Engineer: The target is 4-oxalocrotonate tautomerase from Burkholderiales, with this sequence: MPYLEILASPAPAARKRTAVQALTRSLVEHFGVSPQTVTVFFVATREDDYAHAGQLGETTVGQRVFAKLHAYPRHLTQRRAVVAAMTPVLAACFCTSPANVAIYFLDRARDEVAHGGTLVCDEPLTCPVTP

The starting design is a 72-residue minibinder: SETEELIDKAQDIILDLKVLEIDLKFARDKSRGKDRERFQRLAERVKEAEKIMAEVKKELEEILREERARSQ

Predicted starting complex, target first:
């Protein structure tokens, strides 16, 4: 189930391809999921799609990267490991400082996710349990 | 420009080095005994290579700024 949305300026496809491999492996290793369950969306933002501290567009500290990770709940130690692994990858992918990378953890209950028209909470016999 | 292309290439290398550093740490965590220390030392050496490459990229960026100033 892990679903990663990355809001950032455009980056070359080759660099995003490399980043996706590392981001996926980080979730496999630290969240204990199979790679087949990991989805990543890169949502490209233009200069005027971002604002911080009341200022639209560029910042004096470089481009911001926002990552939203939807996943079933994890322990704090697992979140720390994901933060440590993902932050430098995202920063390098988008040519910015690690200080400009924000990762938000959005814990999902099984009644908040649906696949193919069926809620996960309604699939006790047909869906592998993912942590 | 050629300088912009070199900067992009430097950035690609930096990303690859960061991924290698992470992979070496995964190998360390799956290893026992002295292999854990060996993988950790390799990860540290890769991190030093990242720093060197970051310096190379910074110098390329300075060159680009100077080129653009001359074209104005």
């Amino acid at each position: 189930m892990p679903y990663l949305e990355i809001l950032a300026s455009p980056a070359p496809a080759a660099r995003k391809r490399t980043a996706v491999q590392a981001l996926t492996r980080s979730l496999v290793e630290h969240f204990g999921v199979s790679p087949q369950t990991v989805t990543v969306f890169f949502v490209a933002t233009r200069e005027d799609d971002y604002a911080h501290a009341g200022q639209l567009g560029e910042t004096t500290v470089g481009q911001r990267v926002f990552a939203k990770l939807h996943a079933y709940p994890r322990h704090l130690t697992q979140r720390r490991a994901v933060v440590a692994a993902m932050t430098p990858v995202l920063a390098a992918c988008f040519c910015t400082s690690p200080a400009n990378v924000a990762i938000y953890f959005l814990d999902r209950a099984r009644d908040e996710v649906a696949h193919g028209g069926t809620l996960v909470c309604d699939e006790p016999l047909t869906c592998p349990v993912t942590p | 420009s050629e300088t912009e292309e070199l900067i992009d290439k430097a950035q690609d290398i930096i990303l690859d080095l960061k991924v290698l550093e992470i992979d070496l740490k995964f190998a360390r965590d799956k290893s026992r005994g002295k292999d854990r220390e060996r993988f950790q030392r390799l990860a540290e050496r890769v991190k030093e290579a990242e720093k060197i490459m970051a310096e190379v990229k910074k110098e390329l960026e300075e060159i680009l700024r100077e080129e653009r100033a001359r074209s104005q």

How does it sit on the target?

Analyst: The structures and changes in binding here are all predictions, not measurements. The binder lays its first helix across a mostly helical patch. At one end, its D8 and D12 form salt bridges with target R15, while its Q11 rests against R15 and C95 and hydrogen-bonds to the backbone of A92.

In the middle, binder L15 nestles among target R15, T18, V89 and A92. Binder K18 lies against target P88 and A92, V19 against target A22, and I22 against target A85.

At the far end, binder D23 pairs with target R25, and binder F26 covers R25, E29 and H30. Binder K30 forms a salt bridge with target E29 but sits near the similarly charged R25.

Engineer: What happens with F to K at position 26?

Analyst: That mutant is a much poorer predicted binder. The phenylalanine lies across target R25, E29 and H30, and with lysine the binder cannot be placed reliably. Losing the broad ring and adding positive charge near R25 may both contribute.

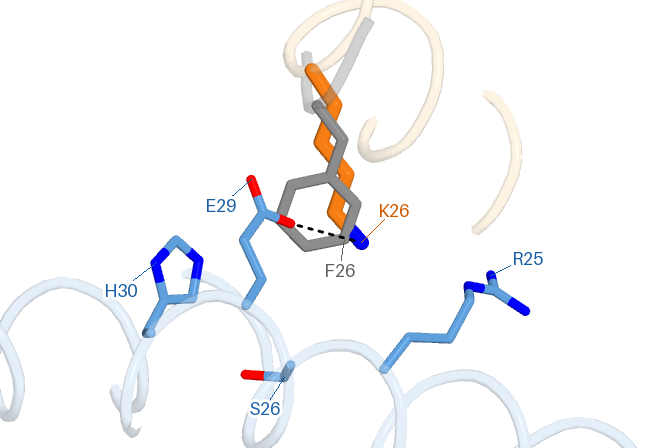
F to K at position 26 near target R25, S26, E29 and H30, with the old side chain gray, the new one orange and target residues blue. Here and below, any dashes link polar atoms that lie close in one sampled model; some don't hold up in repeat predictions, and the text doesn't count them.

Engineer: And D to L at position 16 with K to Y at position 18?

Analyst: The pair is expected to hurt. In the reference, still the starting design, D16 only grazes target T18, while K18 leans on target P88 and A92. The mutant has no dependable modelled arrangement, and neither mutation can be singled out.

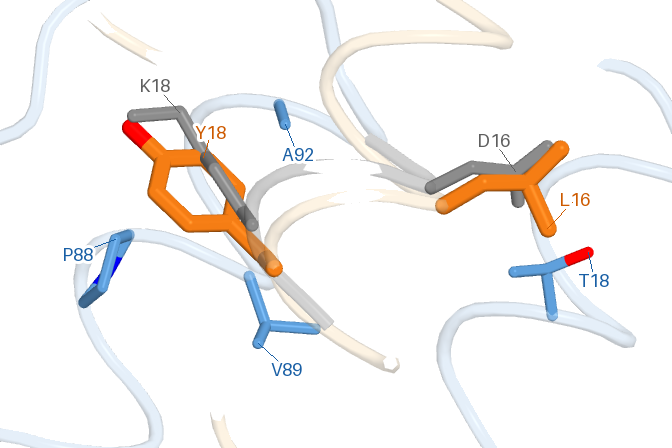
K to Y at position 18 and D to L at position 16, with target T18, P88, V89 and A92.

Engineer: How about Q to D at position 11 plus V to W at position 19?

Analyst: Predicted binding is far poorer, and how the mutant sits is uncertain. Aspartate cannot donate a side-chain hydrogen bond to the backbone of target A92 as glutamine can. Tryptophan may also be too large for the spot where valine meets target A22.

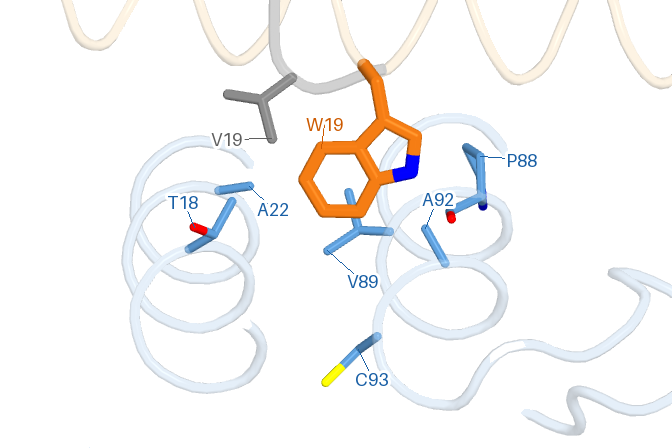
V to W at position 19, with target T18, A22, P88, V89, A92 and C93.

Engineer: What does Q to I at position 11 do alone?

Analyst: It is expected to hurt badly. Glutamine touches target R15 and C95 and bonds to the A92 backbone, whereas the isoleucine mutant finds no convincing placement. A branched, nonpolar side chain cannot make that hydrogen bond, which suggests the amide matters.

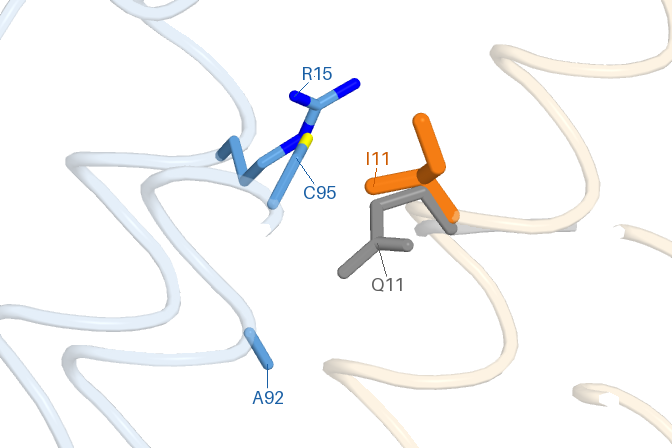
Q to I at position 11, with target R15, A92 and C95.

Engineer: Take L to F at position 15 with F to M at position 26.

Analyst: This is a far poorer predicted binder, with no trustworthy fit. Phenylalanine may crowd the leucine's niche among target R15, T18, V89 and A92, while methionine gives up the flat ring over target R25, E29 and H30. Either could be responsible.

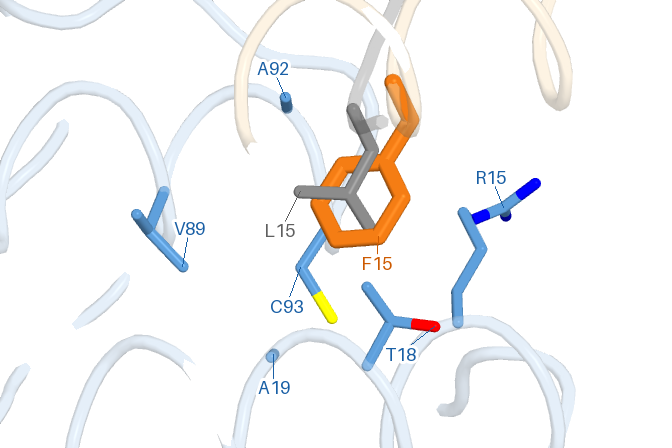
L to F at position 15, with target R15, T18, A19, V89, A92 and C93.

Engineer: What about D to E at position 8 and I to L at position 22?

Analyst: Together they give a much better predicted binder, which becomes the reference. Binder E8 keeps the salt bridge to target R15, and L22 meets target A85 as isoleucine does, so the contacts don't explain the gain. Longer reach or different branching might improve the fit, but the credit belongs to the pair.

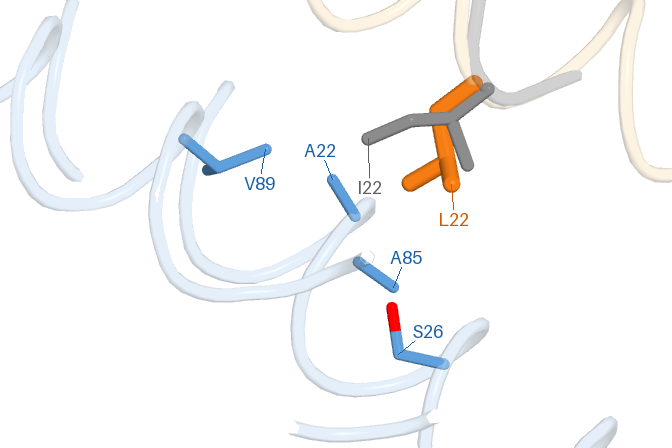
I to L at position 22, with target A22, S26, A85 and V89.

Engineer: On that reference, what does D to K at position 16 do?

Analyst: Predicted binding is about the same, so the mutation is not kept. Both side chains merely brush target T18, which may be why reversing the charge matters so little.

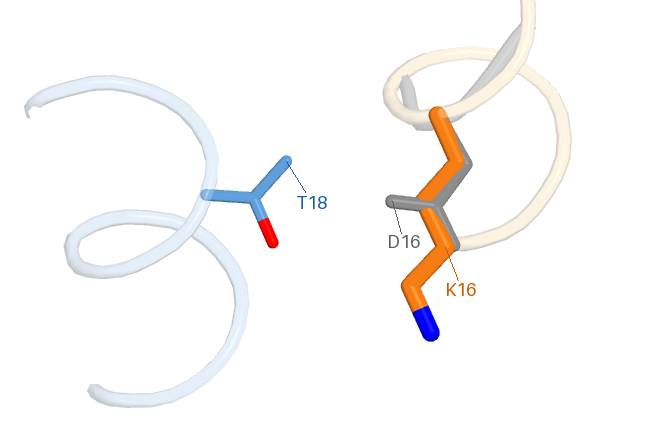
D to K at position 16, beside target T18.

Engineer: And F to T at position 26?

Analyst: It makes a poorer predicted binder. Where the ring reaches target R25, E29 and H30, threonine reaches only E29. Binder K30 is also no longer close to target R25, but any relief from repulsion apparently fails to repay the lost packing.

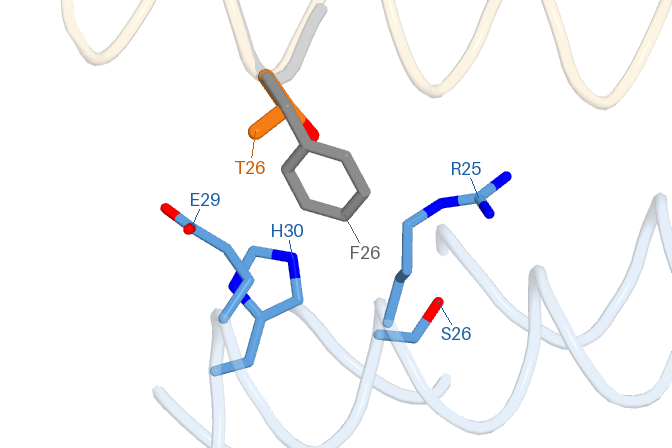
F to T at position 26, with target R25, S26, E29 and H30.

Engineer: What about F to Y at position 26?

Analyst: That is expected to help, and Y26 joins the reference. Tyrosine covers the same target residues, R25, E29 and H30. Its hydroxyl may suit these polar surroundings while the ring preserves the packing, though no new hydrogen bond appears to account for the gain.

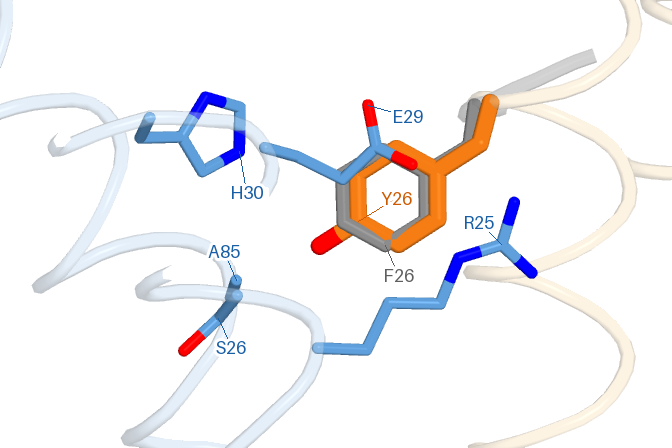
F to Y at position 26, with target R25, S26, E29, H30 and A85.

Engineer: How does D to E at position 12 with D to K at position 23 fare?

Analyst: The mutant is a much poorer predicted binder and has no well-defined position on the target. In the reference, D12 pairs with target R15 and D23 with target R25. Glutamate retains its negative charge, whereas lysine would face a like charge. That makes position 23 the likelier cause, although the two aren't separated.

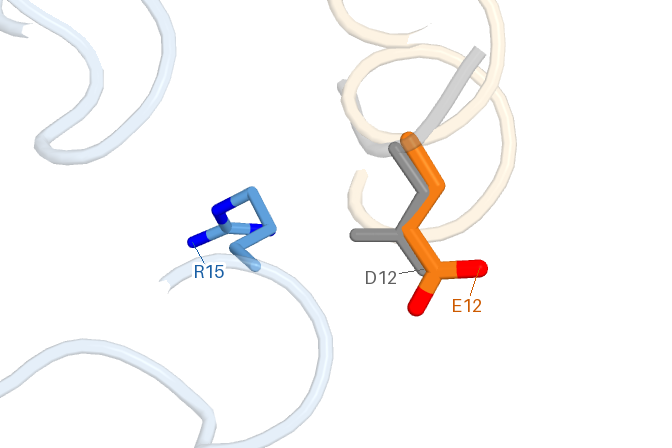
D to E at position 12 beside target R15, with the mutant overlaid on the reference pose.

Engineer: And L to M at position 15 with V to R at position 19?

Analyst: They are expected to hurt greatly, leaving the new contacts unresolved. Flexible methionine may fill the leucine's site near target V89 and A92 less snugly. Arginine brings bulk and charge to the small nonpolar contact between valine and target A22.

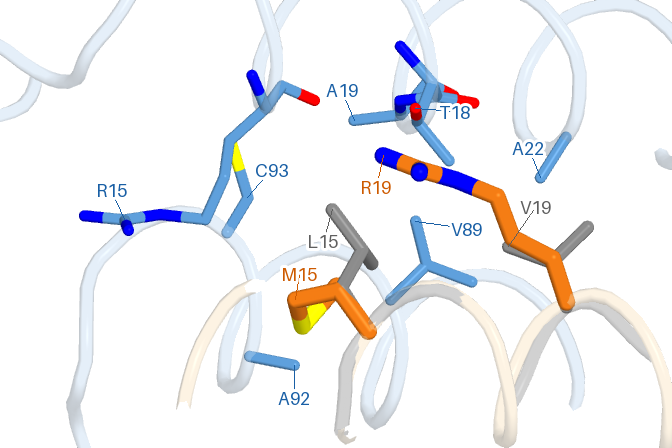
L to M at position 15 and V to R at position 19, overlaid on the reference pose near target R15, T18, A22, V89 and A92.

Engineer: What comes of E to M at position 8 and L to V at position 22?

Analyst: A far poorer predicted binder results. The salt bridge to target R15 disappears, with methionine only skimming P12 and R15. The shorter valine hardly reaches target A85, where leucine sits closely. Both contacts loosen, so both may share the cost.

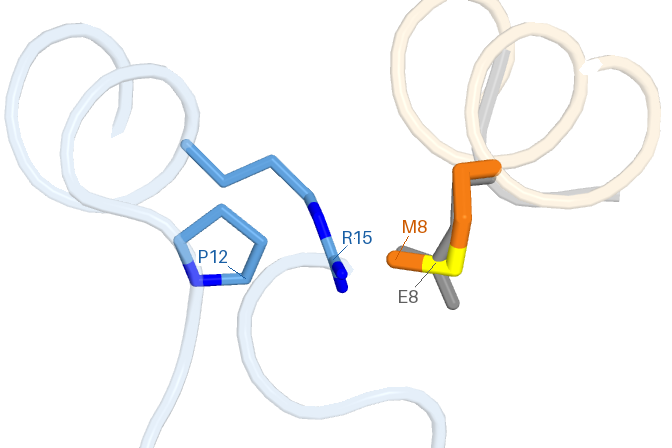
E to M at position 8, with target P12 and R15.

Engineer: Take D to L at position 12 with D to K at position 16.

Analyst: This mutant is a better predicted binder, and both mutations enter the reference. Position 12 trades its salt bridge with target R15 for packing against A14 and R15, plausibly using the arginine's hydrocarbon stem. K16, like the aspartate, just grazes target T18. Since that lysine alone makes little difference in an earlier reference, leucine probably supplies the gain.

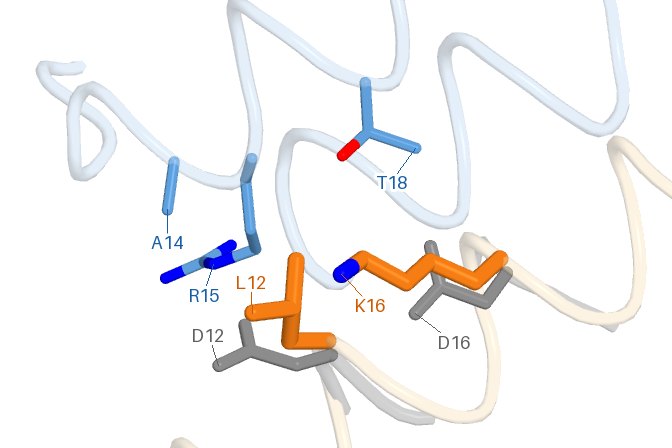
D to L at position 12 and D to K at position 16, with target A14, R15 and T18.

Engineer: What about E to P at position 8 and L to G at position 15?

Analyst: These are expected to hurt severely, and no reliable complex emerges. Proline cannot keep the salt bridge to target R15. Glycine removes the side chain that, in this reference, contacts target R15, T18, V89, A92 and C93. Both can also destabilize a helix.

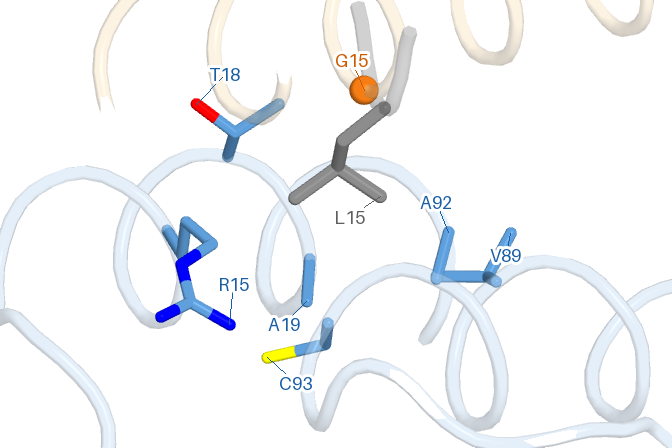
L to G at position 15, overlaid on the reference pose among target R15, T18, A19, V89, A92 and C93.

Engineer: And E to V at position 8 with D to F at position 23?

Analyst: Predicted binding is much poorer, with the binder's placement in doubt. The mutations remove the acids that pair with target R15 and R25, and nonpolar side chains seem unable to stand in for both at once.

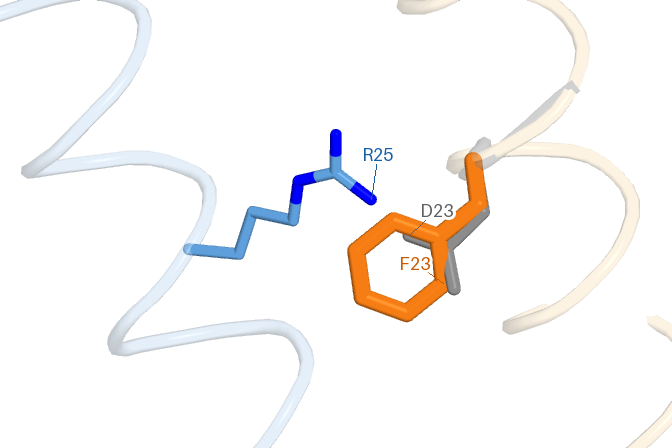
D to F at position 23 beside target R25, overlaid on the reference pose.

Engineer: How about V to P at position 19 with Y to F at position 26?

Analyst: The combination is a far poorer predicted binder with no clear docking. Phenylalanine undoes the earlier gain at target R25, E29 and H30, but it is compatible with the starting interface. I therefore suspect proline more, as it could kink the helix where valine meets target A22.

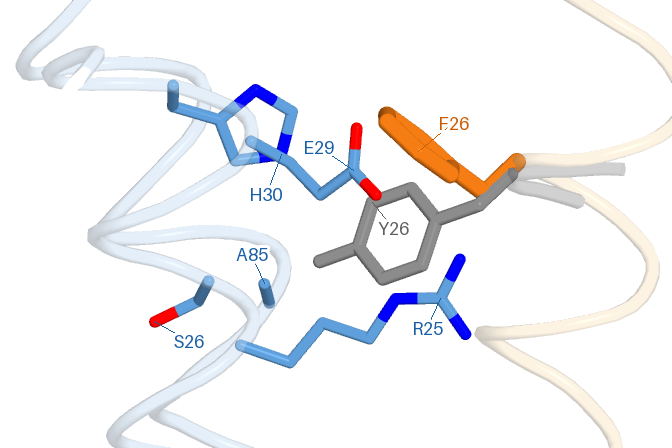
Y to F at position 26, overlaid on the reference pose near target R25, S26, E29, H30 and A85.

Engineer: What does Q to F at position 11 do?

Analyst: It is expected to hurt a great deal. Phenylalanine still lies against target R15 and C95, but the hydrogen bond to the A92 backbone is gone. As with isoleucine, nonpolar bulk appears to be no substitute for that bond.

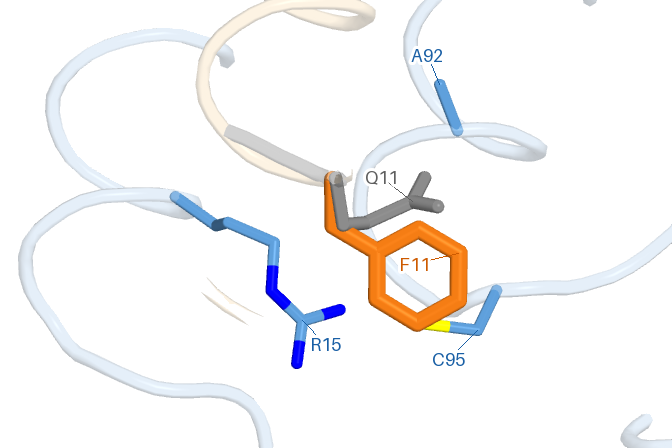
Q to F at position 11, with target R15, A92 and C95.

Engineer: Which design comes out best overall?

Analyst: The one carrying E8, L12, K16, L22 and Y26, a far better predicted binder than the start, with a confidently modelled interface: SETEELIEKAQLIILKLKVLELDLKYARDKSRGKDRERFQRLAERVKEAEKIMAEVKKELEEILREERARSQ

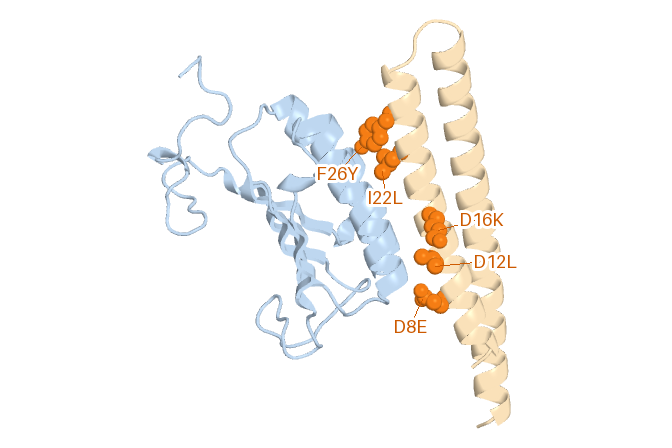
The final complex, with the target pale blue, the binder pale orange and side chains that differ from the start as orange spheres.

Engineer: So what does this target want from a binder?

Analyst: The predictions favor a helix with aliphatic side chains along its contact face: L12 against target A14 and R15, L15 in the niche by target V89 and A92, V19 on target A22, and L22 on target A85. Acids flank this strip, with E8 facing target R15 and D23 facing target R25. These preferences come from paired mutations, so each is less certain individually.

Single mutations give clearer support for binder Q11, which bonds to the target backbone, and for an aromatic ring at position 26, preferably tyrosine. Position 16 tolerates either charge. The predictions argue against nonpolar replacements at 11 and small or positive residues at 26. More tentatively, they disfavor extra bulk at 15 or 19, positive charge at 23, and proline or glycine within the binding helix.